# A minibinder against a HEPN AbiJ-N-terminal domain-containing protein

The starting design is a 69-residue, three-helix minibinder that sits against a mostly helical surface of its target, a HEPN AbiJ-N-terminal domain-containing protein. All structures and binding outcomes here are computed predictions, not laboratory measurements.

Target sequence: MKFSQRLGKASSVKQLQIDSIDDDLKNGLWNAITIFIINNHIEANNLGHYNQFDDLCKNMWHNFYKLPIDTIPHYDSLKTKFIRDSFFQGDWLNVYEHIEFLANIRFIDSNRFMEFCNVIFEREFSGYRFIDGLISPITNESEIEEIEMSIQNSGHFTSLKGVNIHLKSALEKLSDRKSPDYRNSIKESISAIESVAKVISENEKDSLGSALDKIKGKIKLHSALERGFKQLYGYTSDSDGIRHALMENPNCDFEDAKYMLVSSSAFINYLIVKAGKAGITFI

Starting design: MRFSDDDRRVIREFKSLLNRFSSGDDEPAFEAALSFLRRAIKDGGGNDEGRRVAIRLLIMLFRFLRKLS

In silico complex, binder last:
């Protein structure tokens, strides 16, 4: 809390920033770019990796700015000035697009860049976070943790690659700031659950119910748990199932897509743990 | 966290029911917790606050279940 806020001379509450960006947030994100990207080329040169900043700039001009590469300034200070001017000149979308693009270029420390940005987002009340390399409008820490855990867990095993692809696609589709696709995000979340069930049951035709039955055969489950899971996720064409009801809704919104992704992620995280305890090996 | 007082009460009661199951193998308490979750899911179909409550209860449930032996 700033001194002026302790004296009651300034508001202690900052509004959540959606579709906007104030100077504190923008400056904080530029500092992340400075620390993790601009200054990184100086260290690379000292280690004999000349032209790393040139290669970054060629990538940015060609893929992000879509400008002729021969317009890249000769001096590093002028390259930096161009990027800085472009970053500060645009709207709030321009800022988020810059940092998302930079986070996905090959860097030594992209994870620390994204972690630093998430600290700035929380401090300045941004309505967005980095999740799995994407800027997403999900800000709740528990929700983010479940999504990232499910992507990490499913990415760890080759047999779960289909699950991982569906989860990443679900996140990408709800996170697109220009053209979000909430209906297909929901379909991908459901496909992720169905994919993990097929892996656990070792049968392409098996459903989630069959996967739970297989786990139950190896680890004692309370009947209340089994009934609860089957009721919560709906077994096939049950009209009372959450999965079925959301999939049939033509007017899906962001909260629907987030609900399905987070609940699917939490369930997949549970299934992976319990399958392992039941002696089911993922390859 | 922008939960109303009513929503905080639901969340606390849900946690209490899960703890009763954990400490005493109280199956009626767990079934009551699942009933709270099912109602939250139904109500969440109608509004954003209900969805946030439902998501919170789902996370709590699956974290609890991952910890069970």

Residues numbered up to 69 are the binder's, and those numbered 140 or above are the target's. Helix 1 touches target H222 through F21, and helix 2 runs along the target from A224 to L232. Helix 3 presents the hydrophobic I55, L58, I59, F62 and L65, while its R51, R63 and R66 pair with acidic target residues.

Each candidate is made from the parent sequence, the best design so far, and compared with it.

## Helix 3 and the acidic patches beside it

The predicted verdict on F30I/R66G/S69D is that it destabilizes binding. R66, near the end of helix 3, forms a salt bridge with target E146 and lies against N269 and Y270. Glycine gives these up for a backbone hydrogen bond to K277 and may also loosen the helix. That is the likeliest cost, since I30 keeps the contacts of F30 and position 69 only grazes K274 either way.

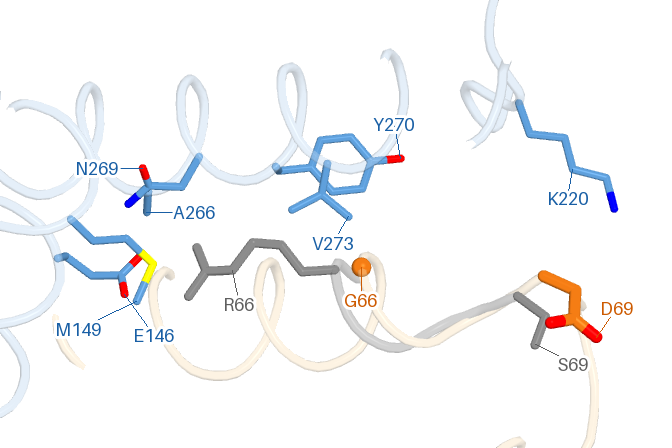
R66G and S69D near target E146, N269 and Y270, with old side chains gray, new ones orange and target residues blue. Only one of the repeated predictions is pictured each time, with dashes for its possible hydrogen bonds; some don't hold up in repeat predictions, and the text doesn't count them.

I55L/L61D amounts to a large predicted setback. The binder can no longer be placed reliably on the target. In the parent sequence, I55 rests on E143, Y259 and V262, while L61 has no lasting target contact. A charge in place of that leucine may disturb the binder's own packing, though the two edits are not tested apart.

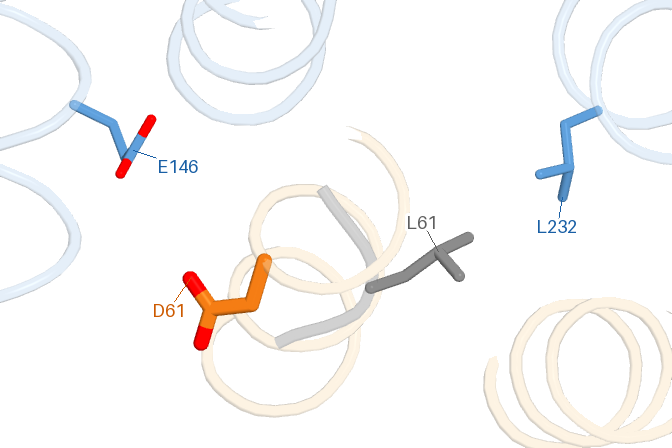
L61D laid onto the parent's pose, with target E146 and L232.

If F30I/R51S/R56Q is made, binding to the target is likely to be better. Q56 hydrogen-bonds to target N140, where R56 had no stable partner. S51 gives up the salt bridges of R51 to D253 and D256, so those appear dispensable. On helix 2, I30 touches H222 instead of A224 and L225. The new hydrogen bond may help, but no edit can be credited alone. All three carry forward.

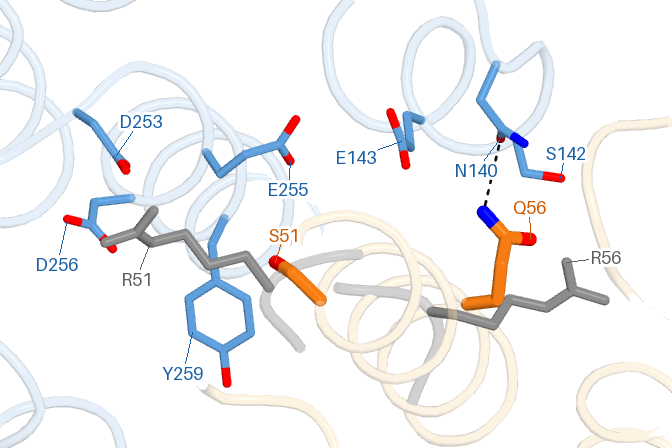
R51S and R56Q with target N140, D253, E255 and D256.

For E27Y/I59Y/K67Q, the predicted direction of binding is sharply downward. No dependable bound structure emerges. E27 and K67 only brush the target in the parent sequence, whereas I59 fits among S142, E143, E146 and V262. A tyrosine ring may be too bulky for that space.

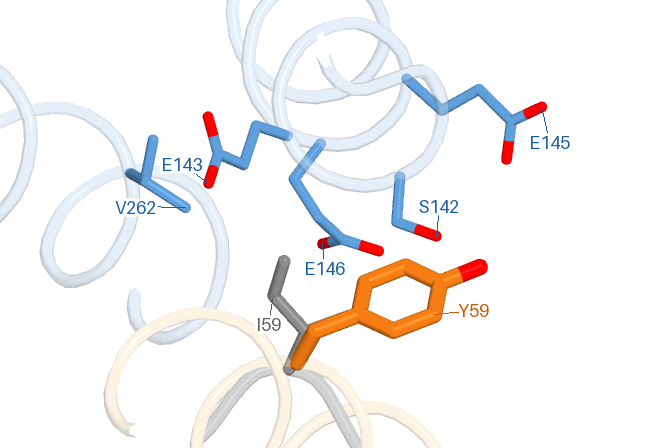
I59Y laid onto the parent's pose, with target S142, E143, E146 and V262.

The I55T/L58S/I59V/S69D variant shows improved binding in the prediction. T55 keeps the contacts of isoleucine with E143, Y259 and V262, while S58 retains only S263 and V59 only E146. D69 stays peripheral. Meanwhile E27 on helix 2 settles against H222 and A224 and gains a salt bridge to R227. Smaller side chains on helix 3 may let the whole binder seat differently. All four edits join the parent sequence.

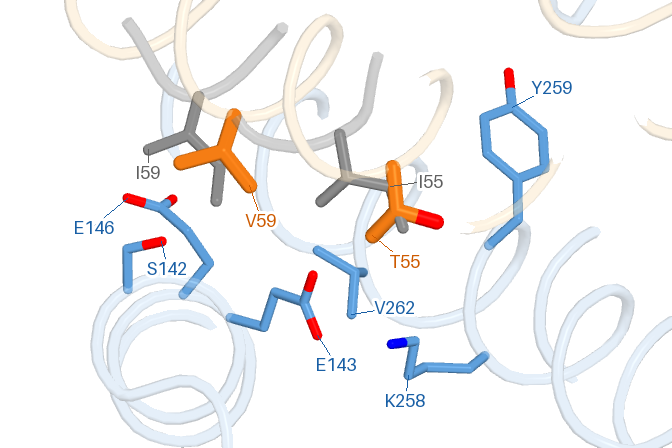
I55T and I59V with target E143, E146, Y259 and V262.

Here D48E/S58G greatly lowers predicted binding. E48, like the aspartate before it, touches E255 and sits near the like charge of D253. G58 loses the contact with target S263, and F21 leaves H222. Glycine is the more plausible cause, because it removes an interface side chain and tends to weaken the middle of a helix.

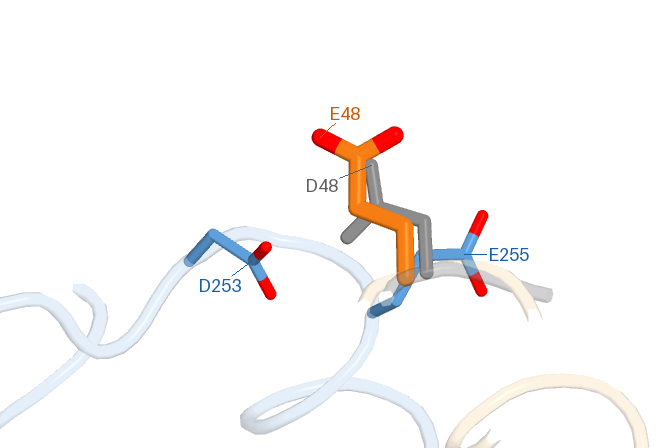
D48E with target D253 and E255.

## The shared face of helices 2 and 3

E31D/R38K/F62A/R63W is computed to be strongly destabilizing for binding. The variant has no trustworthy placement, so only the old contacts offer clues. F62 nestles among target F229, Y233, A266, F267 and Y270, a largely aromatic pocket that alanine cannot fill. Tryptophan cannot replace the salt bridges from R63 to E145 and E146. Both losses probably matter, and the helix 2 edits also shorten the partners of R227 and Q231.

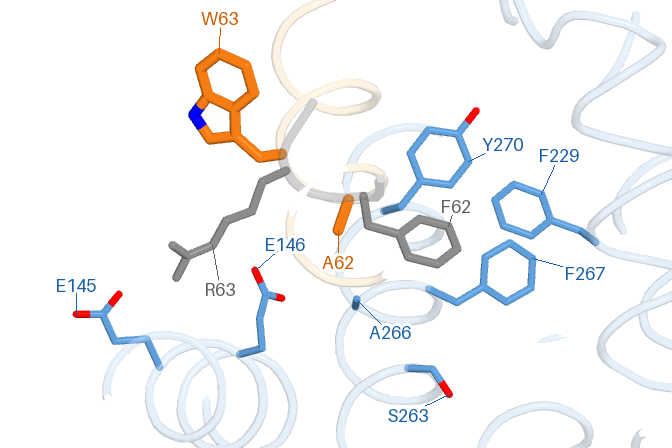
F62A and R63W with target E145, E146, F229, F267 and Y270.

In summary, L37A/R52K/T55F is a major setback for predicted binding. Where this variant would sit is uncertain. In the parent sequence, L37 meets target L232, R52 pairs with E255, and T55 lies against E143, Y259 and V262. Phenylalanine may crowd a site that accepts threonine or isoleucine, while alanine takes hydrophobic surface away from helix 2.

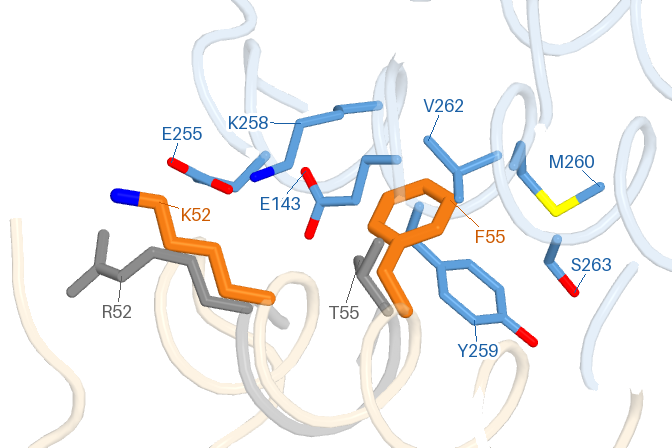
T55F and R52K laid onto the parent's pose, with target E143, E255, Y259 and V262.

If E31Q/L34S/D48Y is made, binding is expected to be much poorer. Neutral Q31 loses the salt bridge to target R227. S34 only skims the surface where L34 rested on L225 and G228, and Y48 finds no lasting partner. The E27–R227 and R52–E255 salt bridges go too. Any relief from removing an acid near D253 seems outweighed by the lost charge pairing and packing.

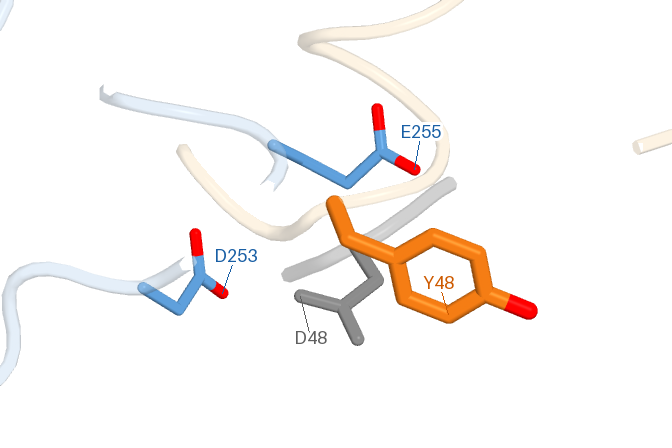
D48Y with target D253 and E255.

For D25E/K42Y/D69M, predicted binding moves in no clear direction. E25, in a loop, loses the hydrogen bond to target H222. Y42 trades a hydrogen bond to the D240 backbone and contact with I242 for packing against S239, D240 and A245. The terminal M69 reaches Y270, V273, K274 and K277. Gains and losses at these edges may cancel, and the parent sequence stays.

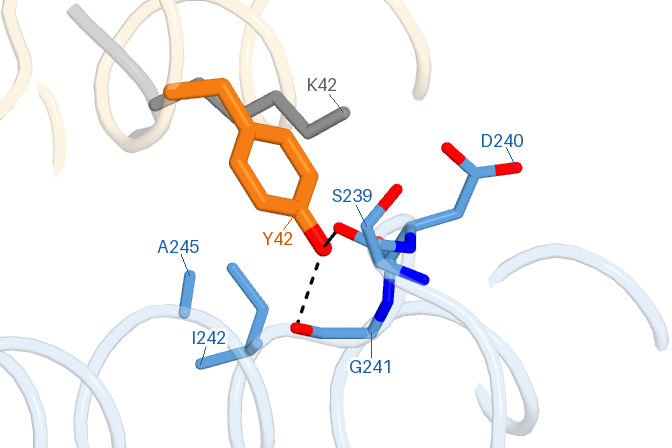
K42Y with target S239, D240, I242 and A245.

## The later turns of helix 3

The I30V/Q56N/R63K variant shows reduced binding as modelled. Q56 hydrogen-bonds to target N140, S142 and E143, but asparagine, one carbon shorter, holds none of them. K63 keeps the salt bridge to E145 and loses the one to E146. V30 still touches L225, although L34 and L37 lose contacts along helix 2. This polar patch seems to suit the reach of glutamine and the broad charged tip of arginine.

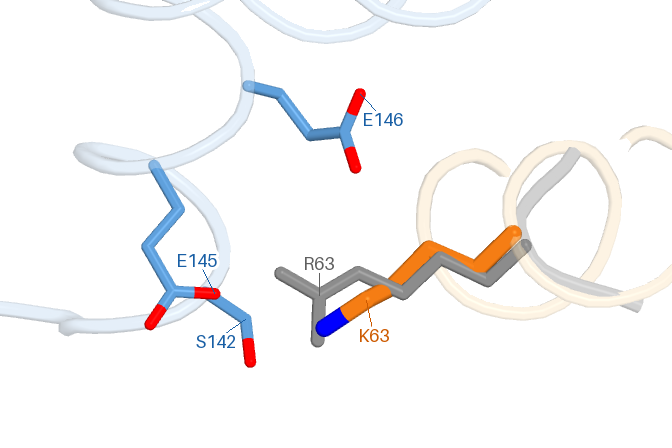
R63K with target S142, E145 and E146.

Here F62V/R66K lowers predicted binding severely. No reliable complex is obtained. Valine is hydrophobic but probably too short for the aromatic pocket around F62, and it suits helices less well. Lysine preserves the charge that R66 offers to E146, so position 62 is the stronger suspect, although the edits are not separated.

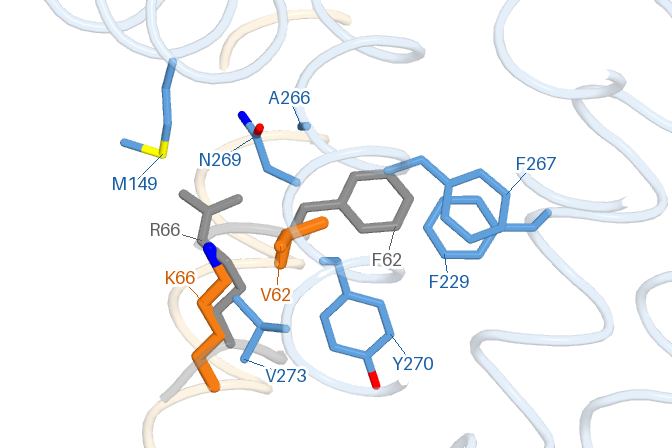
F62V and R66K with target F229, F267, N269, Y270 and V273.

## Helix 2 and its neighbors on helix 3

The computed verdict on R38K/V53L is that it stabilizes binding. K38 touches and hydrogen-bonds to target Q231 just as arginine does, and position 53 has no persistent target contact before or after. Elsewhere, L34 loses its contact with G228. The contacts do not explain the gain, though leucine's greater preference for helices may steady helix 3. Both edits carry forward.

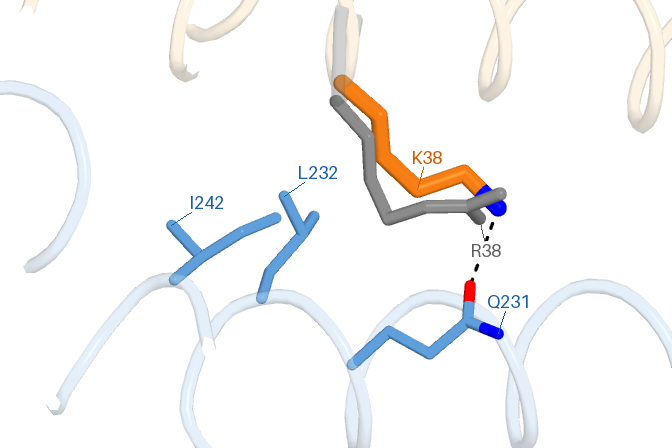
R38K with target Q231, L232 and I242.

I30L/I41L/S51A comes out as a neutral change in predicted binding. L30 keeps target L225 and adds A224, and L41 keeps I242 and Y259. A51 loses the hydrogen bond from serine to D256. Q56 also loses its bonds to N140 and E143, while R63 gains one to S142, suggesting that these individual hydrogen bonds are not essential. The edits are not kept.

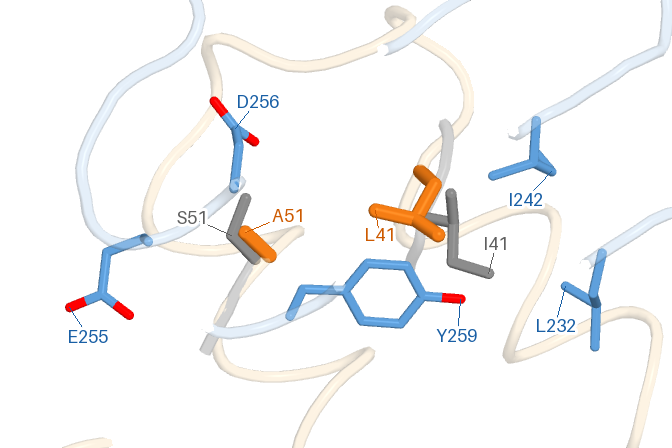
I41L and S51A with target I242, E255, D256 and Y259.

If K38I/I41L is made, binding is likely to be comparable. I38 cannot hydrogen-bond to target Q231, but it still lies against that residue and adds L232, perhaps in compensation. L41 again matches the contacts of isoleucine. The parent sequence is unchanged.

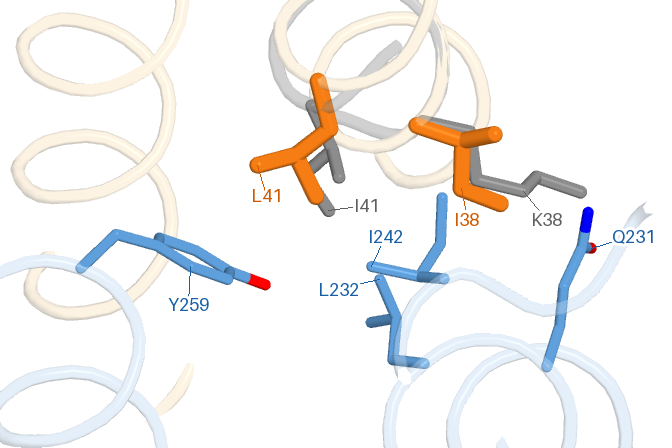
I41L and K38I with target Q231, L232, I242 and Y259.

For I41L/D48V/F62M, predicted binding moves downward. M62 keeps most of the pocket but loses target Y233. V48 removes the like charge near D253, yet R52 loses its salt bridge to E255 and F21 leaves H222. Since I41L keeps its contacts and appears in neutral candidates, the other edits are the likelier causes. Flexible methionine may be only a partial substitute for the ring.

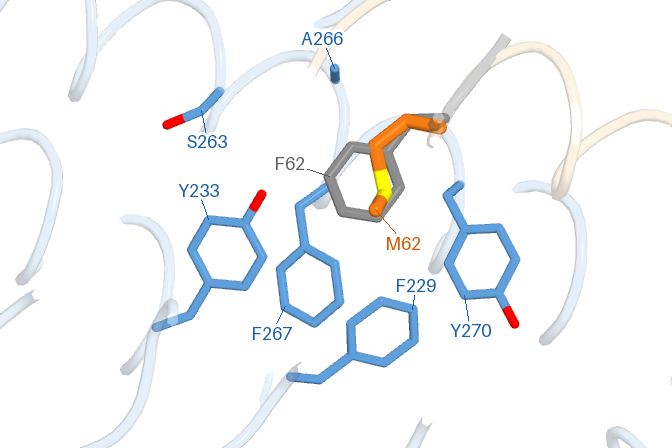
F62M with target F229, Y233, A266, F267 and Y270.

The I30F/I41N/R63K/L65F variant shows reduced predicted binding. F30 touches target A224 instead of L225, and F65 gains H222 and A224 but leaves F229. N41 adds a hydrogen bond to Y259, while K63 again lacks the salt bridge to E146. The unedited F62 loses Y233 and Y270, so the added rings may be shifting it within its pocket. None of these edits is kept.

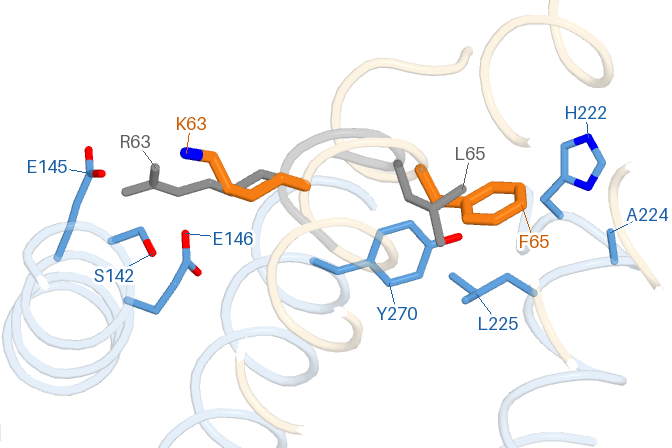
L65F and R63K with target E145, E146, H222, L225 and Y270.

## The interface as a whole

The best design overall is the R38K/V53L candidate, which is predicted to bind far better than the start. Its accumulated edits are F30I/R38K/R51S/V53L/I55T/R56Q/L58S/I59V/S69D.

Final design: MRFSDDDRRVIREFKSLLNRFSSGDDEPAIEAALSFLKRAIKDGGGNDEGSRLATQLSVMLFRFLRKLD

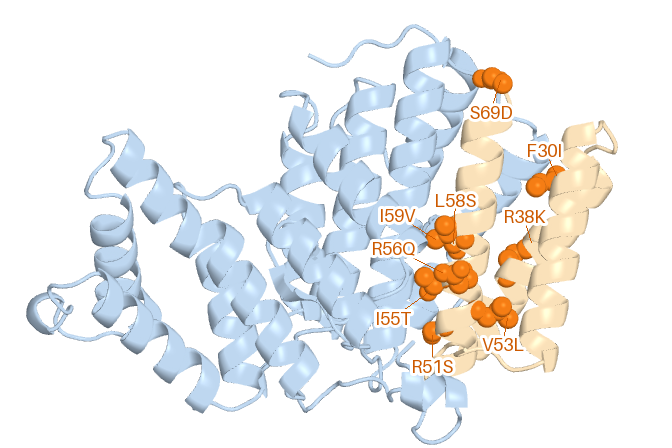
The final complex, with the target pale blue, the binder pale orange and side chains that differ from the start as orange spheres.

Every candidate combines edits, so preferences at single positions are inferences. The predictions favor phenylalanine at binder position 62, in the pocket formed by target F229, Y233, A266, F267 and Y270, with leucine beside it at 65. Earlier on helix 3 they favor the compact set T55, S58 and V59, with Q56 reaching toward N140 and E143.

Around that center they favor complementary charges: R63 and R66 facing target E145 and E146, R52 facing E255, and E31 facing R227. Aliphatic side chains at 30, 34, 37 and 41 suit the surface under helix 2. There is more freedom at 38, which accepts lysine or isoleucine, at 51, which accepts serine or alanine, and at the C-terminus.

The predictions disfavor candidates with smaller side chains at 62, aromatic rings at 55 or 59, glycine at 58 or 66, aspartate at 61 or a replacement for R63. No candidate that removes the like charge at 48 improves predicted binding, so that apparent flaw is a weak guide for redesign.